Client: The target is a bacterial phosphoribosylpyrophosphate synthetase: MSKYNYDTLSEALEDLKERGYTADFGLRPYCLECLRLQLELGAGEFEVDEVHQFKDARRPAQVSSAVYAISSNKGIKGVLVDTRGVCADSVIPEMALKLGKSHLH

The starting nanobody, numbered sequentially, is: QVQLQESGGGLVEAGGSLRLSCLGSGLPFGLLTMGWFRQAPGKEREFVASIRLLGDSTNYADSVKGRFTISRDNAKNTVYLQMSSLKPEDTAVYYCAGEDFSQPPVWGQGTQVTVSS

Folding the sequences together gives this model.
């Protein structure tokens, strides 16, 4: 039986989309935001279902990329794509805890 | 700082076509998606189309599927919206937007598209 293992970020995004994670979220200090759906999710309004991390081996010491699979209490599922590595200081503590507890950093 | 500049709007007859362009300028930074929204008089701004910059994944509003195509040209830092089979209900100000991982979204100033019957 396969696990959710992906070789690339693109592979993860494609499979997550097929599994219903169709929204694209951005990270804001107080929430996740999906511009397409005009939706904001505070820290108490979503869960991190999966975290997938990727490194670019061709660029040593590069910031890892991560994909968070997000489910919400509103029935919306989506992804948060972290291409730069984010410091916990860029969000309020509740958001950092929600995302940091799901990281494999 | 990233800035977005739209062009290509104008007046067109129903059934016609337009191509909108959105040029990104400024220092590169982690935009994840770019896309188009529109706002008609008396209505809320609504989603039109988007393209994920890590890959070729696109999304379209149901009202424009099959008529509009979003594409990009990485060499020119430009995203396009090809609009075909235009209808009067497509009349709106069209805004380009870019979503960063952790910074506020970047918006252009908008370009007017008017479709006459």
């Amino acid at each position: 039986m396969s696990k959710y293992n992906y070789d690339t970020l693109s592979e993860a995004l494609e499979d997550l989309k097929e599994r219903g994670y169709t929204a694209d979220f951005g990270l804001r200090p107080y929430c996740l935001e999906c511009l397409r759906l005009q939706l904001e999710l505070g820290a108490g309004e979503f869960e991190v279902d999966e975290v997938h991390q990727f490194k670019d081996a061709r660029r040593p010491a590069q910031v890892s990329s991560a994909v968070y699979a997000i489910s919400s209490n509103k029935g919306i599922k989506g992804v948060l794509v972290d291409t730069r590595g984010v410091c916990a200081d860029s969000v309020i503590p509740e958001m950092a805890l929600k995302l940091g507890k799901s990281h494999l950093h | 700082q990233v800035q977005l500049q739209e062009s290509g709007g104008g007046l067109v007859e129903a059934g016609g076509s337009l191509r909108l362009s959105c040029l990104g300028s400024g220092l590169p930074f982690g935009l994840l998606t770019m896309g188009w929204f529109r706002q008609a008089p008396g209505k809320e701004r609504e989603f039109v189309a988007s393209i994920r910059l890590l890959g070729d994944s696109t999304n379209y509003a149901d009202s424009v599927k099959g008529r509009f195509t979003i594409s990009r040209d990485n060499a020119k830092n430009t995203v396009y919206l090809q609009m075909s089979s235009l209808k009067p209900e497509d009349t709106a100000v069209y805004y380009c937007a870019g979503e960063d991982f952790s910074q506020p979204p970047v918006w252009g100033q908008g370009t007017q598209v008017t479709v006459s019957s």

Consultant: All structures and binding effects here are model predictions, and none is an experimental finding.

Client: The first trial is Leu32Phe in CDR1, where the leucine rests against the target's Val81. Is it better, worse or a tie?

Consultant: A predicted tie. Phenylalanine keeps Val81 and reaches the target's Leu13 and Asp24, while the binder's Phe29 picks up target Arg84. There seems to be room for a ring, but the added contacts bring no clear gain, so the starting design remains the incumbent.

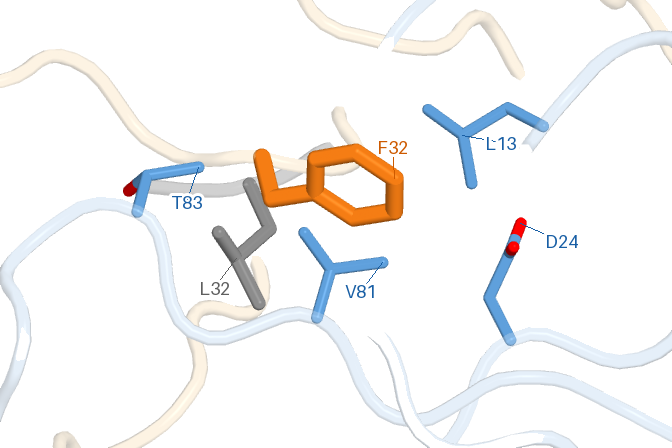
Leu32Phe is shown with the old side chain in gray, the new one in orange, and target residues Leu13, Asp24, Val81 and Thr83 in blue. Dashes in these pictures mark polar contacts in a single prediction; the text goes by what most predictions agree on, which may be fewer bonds.

Client: Phe101 in CDR3 makes a backbone hydrogen bond with the target's Leu27 and packs against Leu27, Leu80, Val81, Asp82 and Val86. Would you expect Phe101Tyr to destabilise the complex?

Consultant: Yes, the complex is likely destabilised. The variant has no reliable placement on the target. Tyrosine adds only a hydroxyl, so I infer that this largely hydrophobic site lacks the space or the hydrogen-bond partner for it.

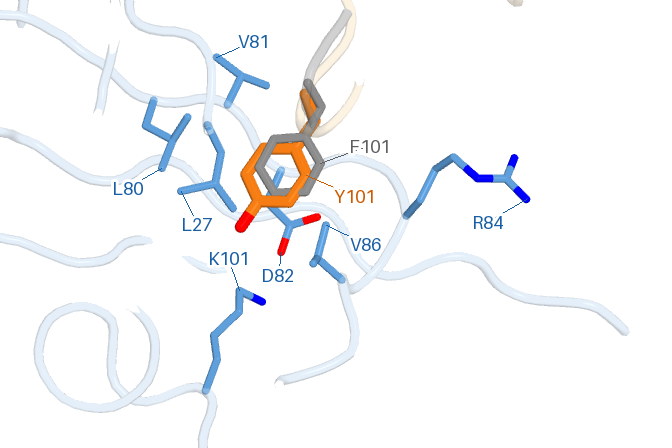
Phe101Tyr is shown with target residues including Leu27, Leu80, Val81, Asp82 and Val86.

Client: Would Phe101Ile, replacing that same ring, hurt how the binder sticks?

Consultant: No, likely no real effect. Isoleucine retains the backbone bond to the target's Leu27 and the packing on Leu80 and Asp82, and binder Pro105 gains a contact with target Glu33. Nonpolar character may matter more here than aromaticity. The incumbent keeps its phenylalanine.

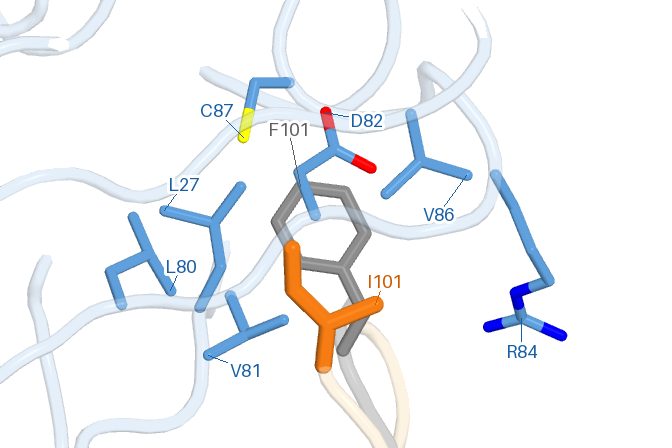
Phe101Ile is shown with target residues including Leu27, Leu80, Asp82 and Val86.

Client: Back at Leu32, beside the target's Val81, which way does binding move with Leu32Tyr?

Consultant: Downward: predicted binding deteriorates, and the model cannot settle on a bound arrangement. Since phenylalanine is tolerated, the hydroxyl is the likely culprit, perhaps because it would have to shed water without finding a partner.

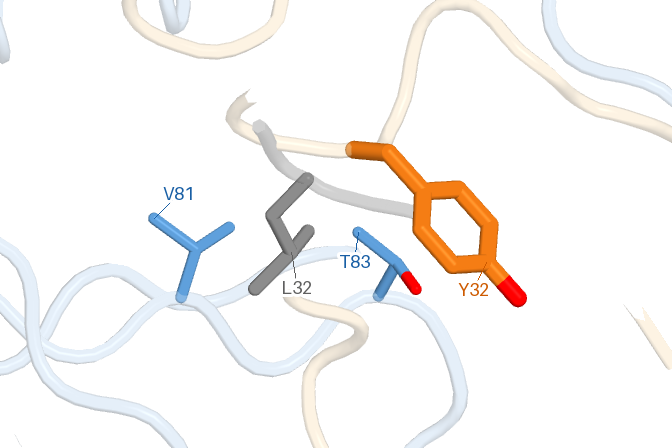
Leu32Tyr is shown with the target's Val81 and Thr83.

Client: Pro105 in CDR3 lies against the target's Leu35. How would you tag Pro105Ala?

Consultant: Far worse, by prediction, with no trustworthy complex to inspect. Proline supplies a compact nonpolar surface and restricts the backbone. Alanine offers less surface and more freedom, so both the Leu35 contact and the loop's shape may suffer.

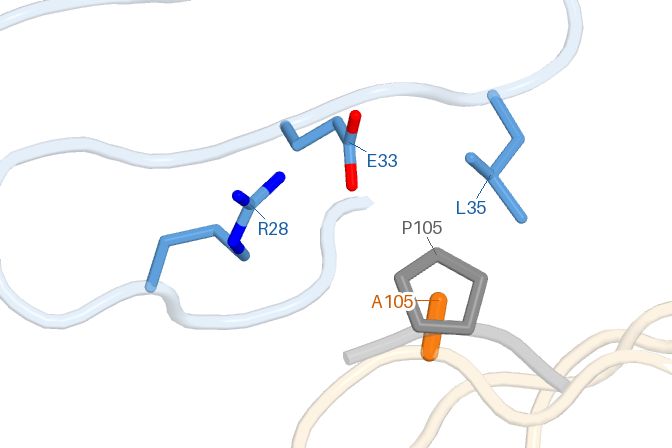
Pro105Ala is shown with the target's Arg28, Glu33 and Leu35.

Client: Arg52 in CDR2 forms a salt bridge with the target's Asp24. Would you expect Arg52Phe to destabilise the complex?

Consultant: Yes, it is likely destabilised a great deal, and its geometry becomes uncertain. A phenyl ring has neither the charge nor the hydrogen-bond donors to satisfy a carboxylate, which probably leaves Asp24 unpaired at the interface.

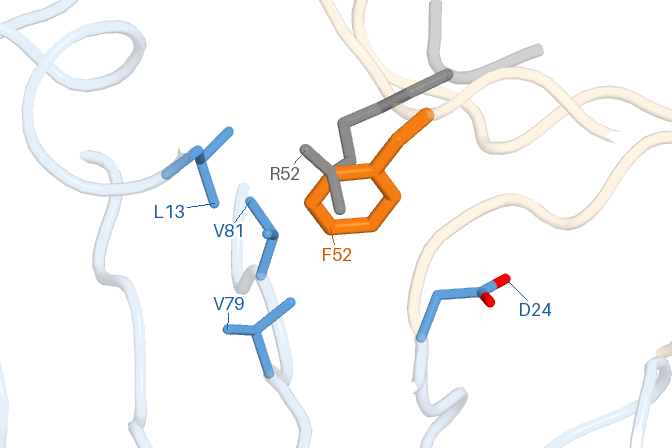
Arg52Phe is shown with the target's Leu13, Asp24, Val79 and Val81.

Client: Would Pro105Tyr, replacing the proline that touches target Leu35, hurt binding?

Consultant: Yes, it's predicted to hurt badly, again without a dependable binding mode. With both a small and a large replacement faring poorly, the position appears to need proline's particular shape or its constraint on the backbone.

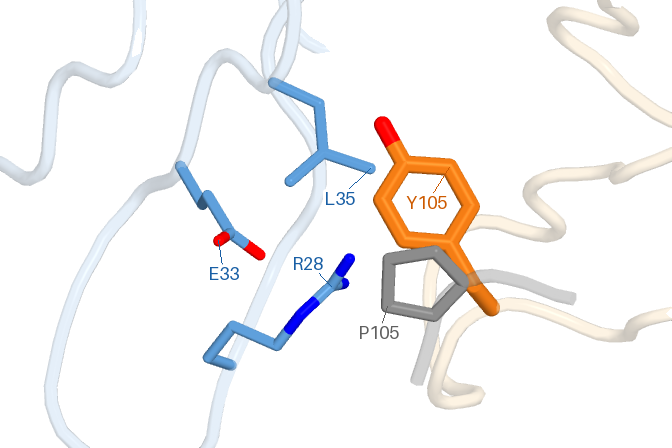
Pro105Tyr is shown with the target's Arg28, Glu33 and Leu35.

Client: Arg52Asp reverses the charge of the residue paired with target Asp24. What is the direction of any change?

Consultant: Sharply downward in the predictions. No convincing complex emerges, so the explanation is an inference: the salt bridge is gone, and two negative side chains would now lie near each other.

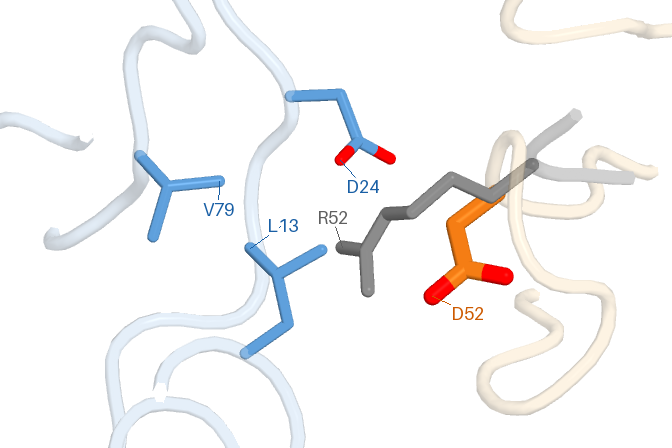
Arg52Asp is shown with the target's Leu13, Asp24 and Val79.

Client: Leu54 in CDR2 only grazes the target's Leu9, Leu13, Val81 and Thr83. Is Leu54Ile better, worse or a tie?

Consultant: Better, as modelled. Isoleucine packs properly against Leu9 and Leu13, which sit a turn apart on a target helix. It is the same size as leucine but branches nearer the backbone, which probably puts its bulk where that hydrophobic face can meet it. This variant becomes the incumbent.

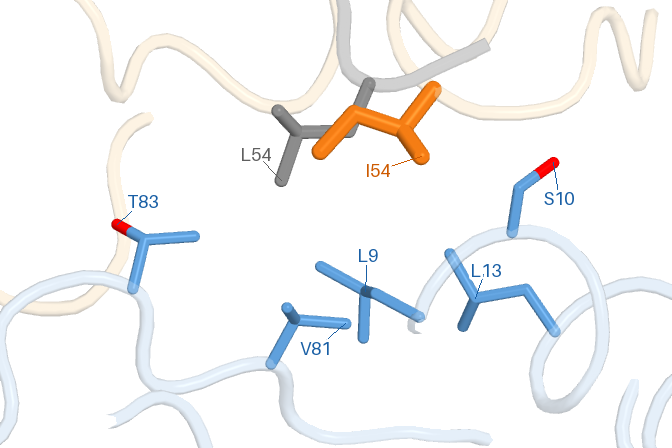
Leu54Ile is shown with the target's Leu9, Ser10, Leu13, Val81 and Thr83.

Client: Ser102 in CDR3 makes just glancing contact with the target's Leu27 and Arg28. Would you expect Ser102Trp to destabilise the complex?

Consultant: Yes, the complex is likely destabilised. Tryptophan does pack on the target's Leu27, Val86 and Ser90, and binder Pro105 gains target Glu33, but binder Leu32 loses its contact with target Val81. The bulky ring may shift the binder enough to cost more than it adds.

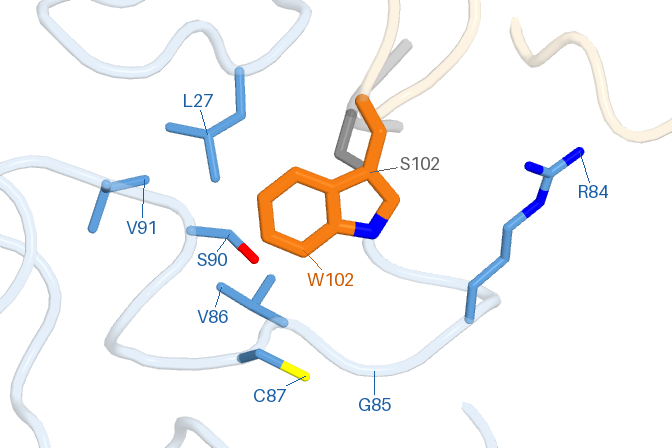
Ser102Trp is shown with target residues including Leu27, Arg84, Val86 and Ser90.

Client: In the incumbent, Arg52 leans on the target's Leu13 as well as pairing with Asp24. Would Arg52Tyr hurt how the binder sticks?

Consultant: Yes, it's predicted to hurt severely, and the binder has no well-defined position. Tyrosine can donate a hydrogen bond, but that apparently cannot stand in for a salt bridge. Like phenylalanine and aspartate, it removes the long, positive side chain facing Asp24.

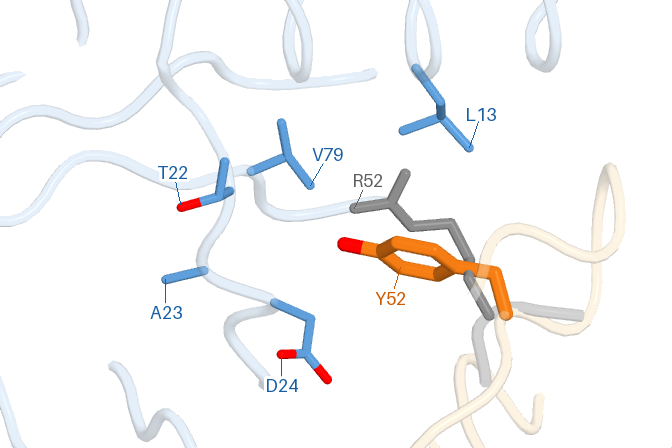
Arg52Tyr is shown with target residues including Leu13, Asp24 and Val79.

Client: Returning to Ser102, with its faint contacts to target Leu27 and Arg28, which way does Ser102Asn move binding?

Consultant: Upward: predicted binding improves. Asparagine forms a hydrogen bond with Arg84 in a target loop. Its amide reaches farther than serine's hydroxyl without the bulk of tryptophan, which plausibly explains the gain. The incumbent now carries Leu54Ile/Ser102Asn.

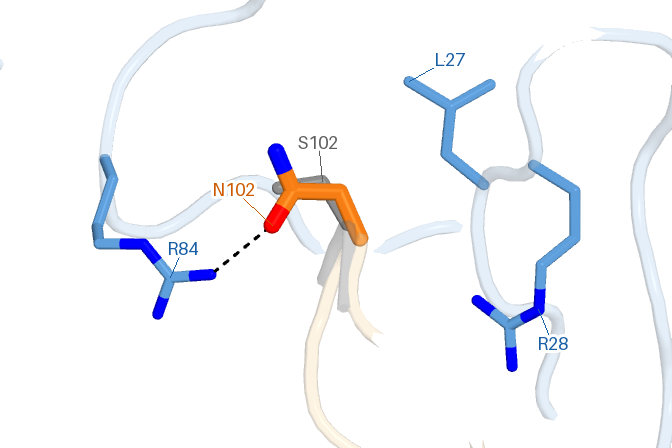
Ser102Asn is shown with the target's Leu27, Arg28 and Arg84.

Client: Gly55 in CDR2 hardly meets the target's Ser10 and Glu14. What tag does Gly55Thr get?

Consultant: Better, according to the model. Threonine packs against the target's Ser10, Leu13 and Glu14, although binder Arg52 stops packing on Leu13 and binder Ser57 on target Lys17. A small side chain with both a methyl and a hydroxyl seems to fill the gap beside this partly polar helix surface. The substitution joins the incumbent.

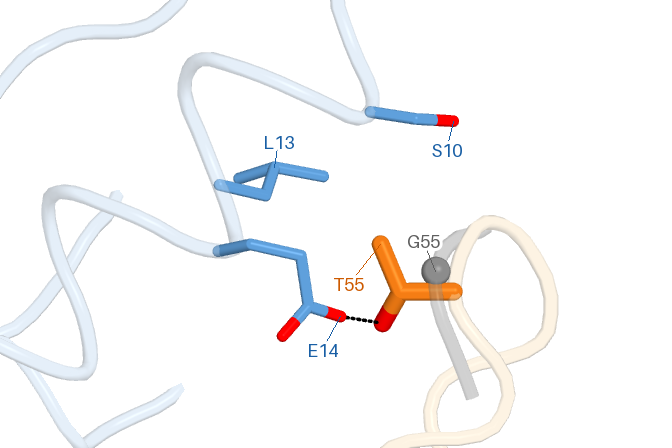
Gly55Thr is shown with the target's Ser10, Leu13 and Glu14.

Client: Asp100 in CDR3 has a salt bridge to the target's Arg84. Would you expect Asp100Met to destabilise the complex?

Consultant: Yes, a large destabilisation is expected. Methionine merely brushes the target's Gly26 and Arg28. Its neighbours suffer too: binder Phe101 loses target Val86, and binder Asn102 loses its hydrogen bond to Arg84. That suggests the salt bridge helps hold this stretch of CDR3 against the target loop.

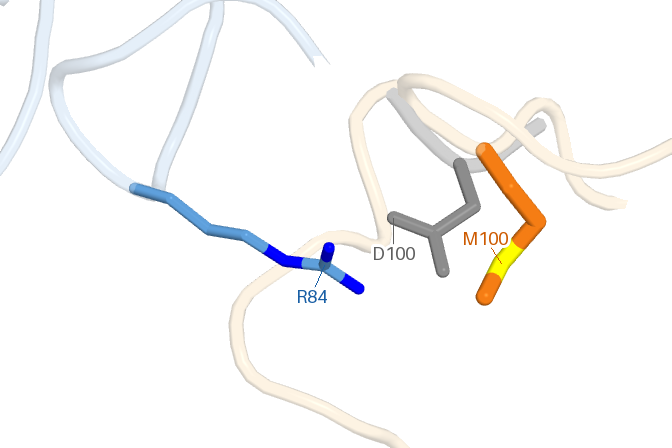
Asp100Met is shown with the target's Arg84.

Client: Ser57 in CDR2 hydrogen-bonds to the target's Lys17. Would Ser57Asn hurt binding?

Consultant: No, likely no real effect. Asparagine lies against Lys17 without making the hydrogen bond. Either the packing compensates or the bond contributes little, as is common with a flexible lysine. Serine stays in the incumbent.

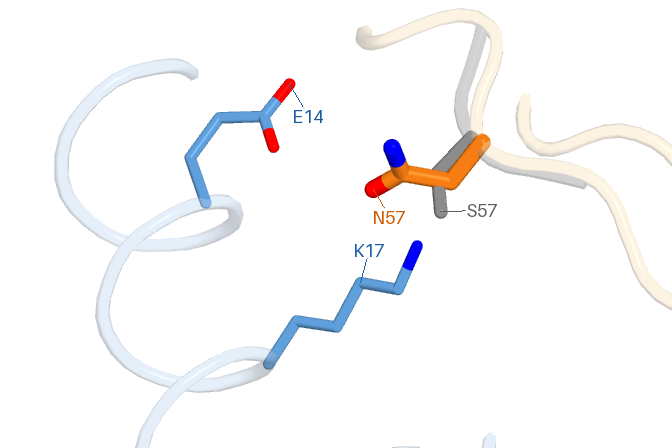
Ser57Asn is shown with the target's Glu14 and Lys17.

Client: The incumbent's Asn102 packs on target Leu27 and hydrogen-bonds to Arg84. What direction does binding take with Asn102Ile?

Consultant: Downward: binding is predicted to deteriorate. Isoleucine cannot make that hydrogen bond, and it only skims the target's Leu27, Arg28, Val86 and Ser90. Taken with the tryptophan result, this suggests that a modest polar side chain suits the position better than hydrophobic bulk.

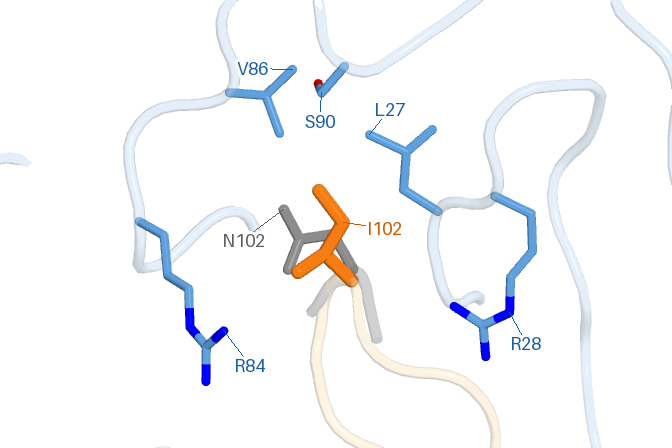
Asn102Ile is shown with the target's Leu27, Arg28, Arg84, Val86 and Ser90.

Client: Pro104 in CDR3 has only a slight contact with the target's Arg28. Is Pro104Asp better, worse or a tie?

Consultant: The prediction is a tie. Aspartate forms a salt bridge with Arg28, and binder Phe101 gains packing on target Arg84. The contacts don't explain the lack of benefit, though the cost of stripping water from charges or loosening the loop could offset them. The incumbent is unchanged.

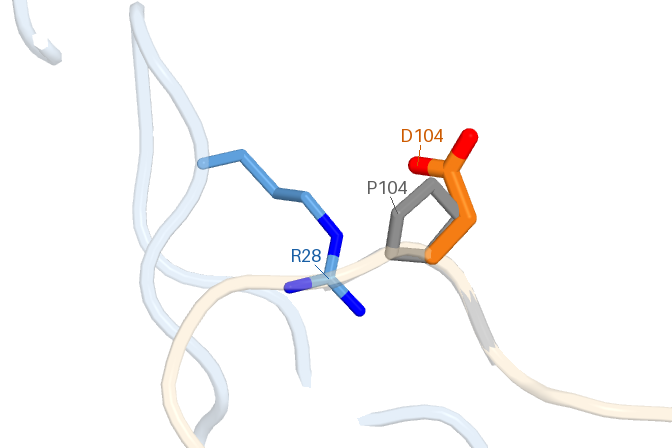
Pro104Asp is shown with the target's Arg28.

Client: Which design comes out best overall?

Consultant: The one carrying Leu54Ile/Gly55Thr/Ser102Asn. It is predicted to bind far better than the starting design, with moderate confidence in the modelled interface. Its sequence is: QVQLQESGGGLVEAGGSLRLSCLGSGLPFGLLTMGWFRQAPGKEREFVASIRLITDSTNYADSVKGRFTISRDNAKNTVYLQMSSLKPEDTAVYYCAGEDFNQPPVWGQGTQVTVSS

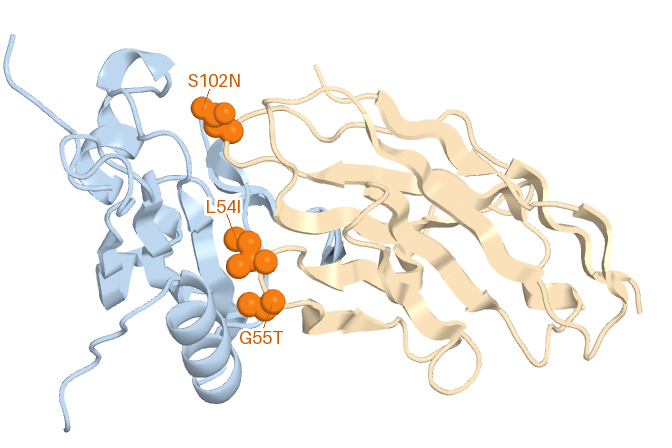
The whole final complex is shown with the target in pale blue, the binder in pale orange, and the side chains that differ from the start as orange spheres.

Client: What does this target want from a binder?

Consultant: The predictions favor keeping two charge pairs: binder Arg52 with target Asp24, and binder Asp100 with target Arg84. They also favor proline at binder position 105 against target Leu35, which the binder's Phe37, Glu99 and Trp107 touch as well, though those three are untested. Binder position 101 wants a nonpolar side chain, phenylalanine or isoleucine, near target Leu80, with its backbone bonded to target Leu27. Position 32 accepts leucine or phenylalanine against target Val81.

The predicted gains come from modest side chains where contact is initially loose: isoleucine at binder position 54 and threonine at 55 against the target helix bearing Leu9, Ser10, Leu13 and Glu14, and asparagine at 102 bonding to target Arg84. Binder positions 57 and 104 look more forgiving, on one substitution each.

The predictions argue against breaking either charge pair, replacing the binder's Pro105, putting tyrosine at 32 or 101, or placing large hydrophobic groups at 102. Extra contacts alone are no assurance of better predicted binding.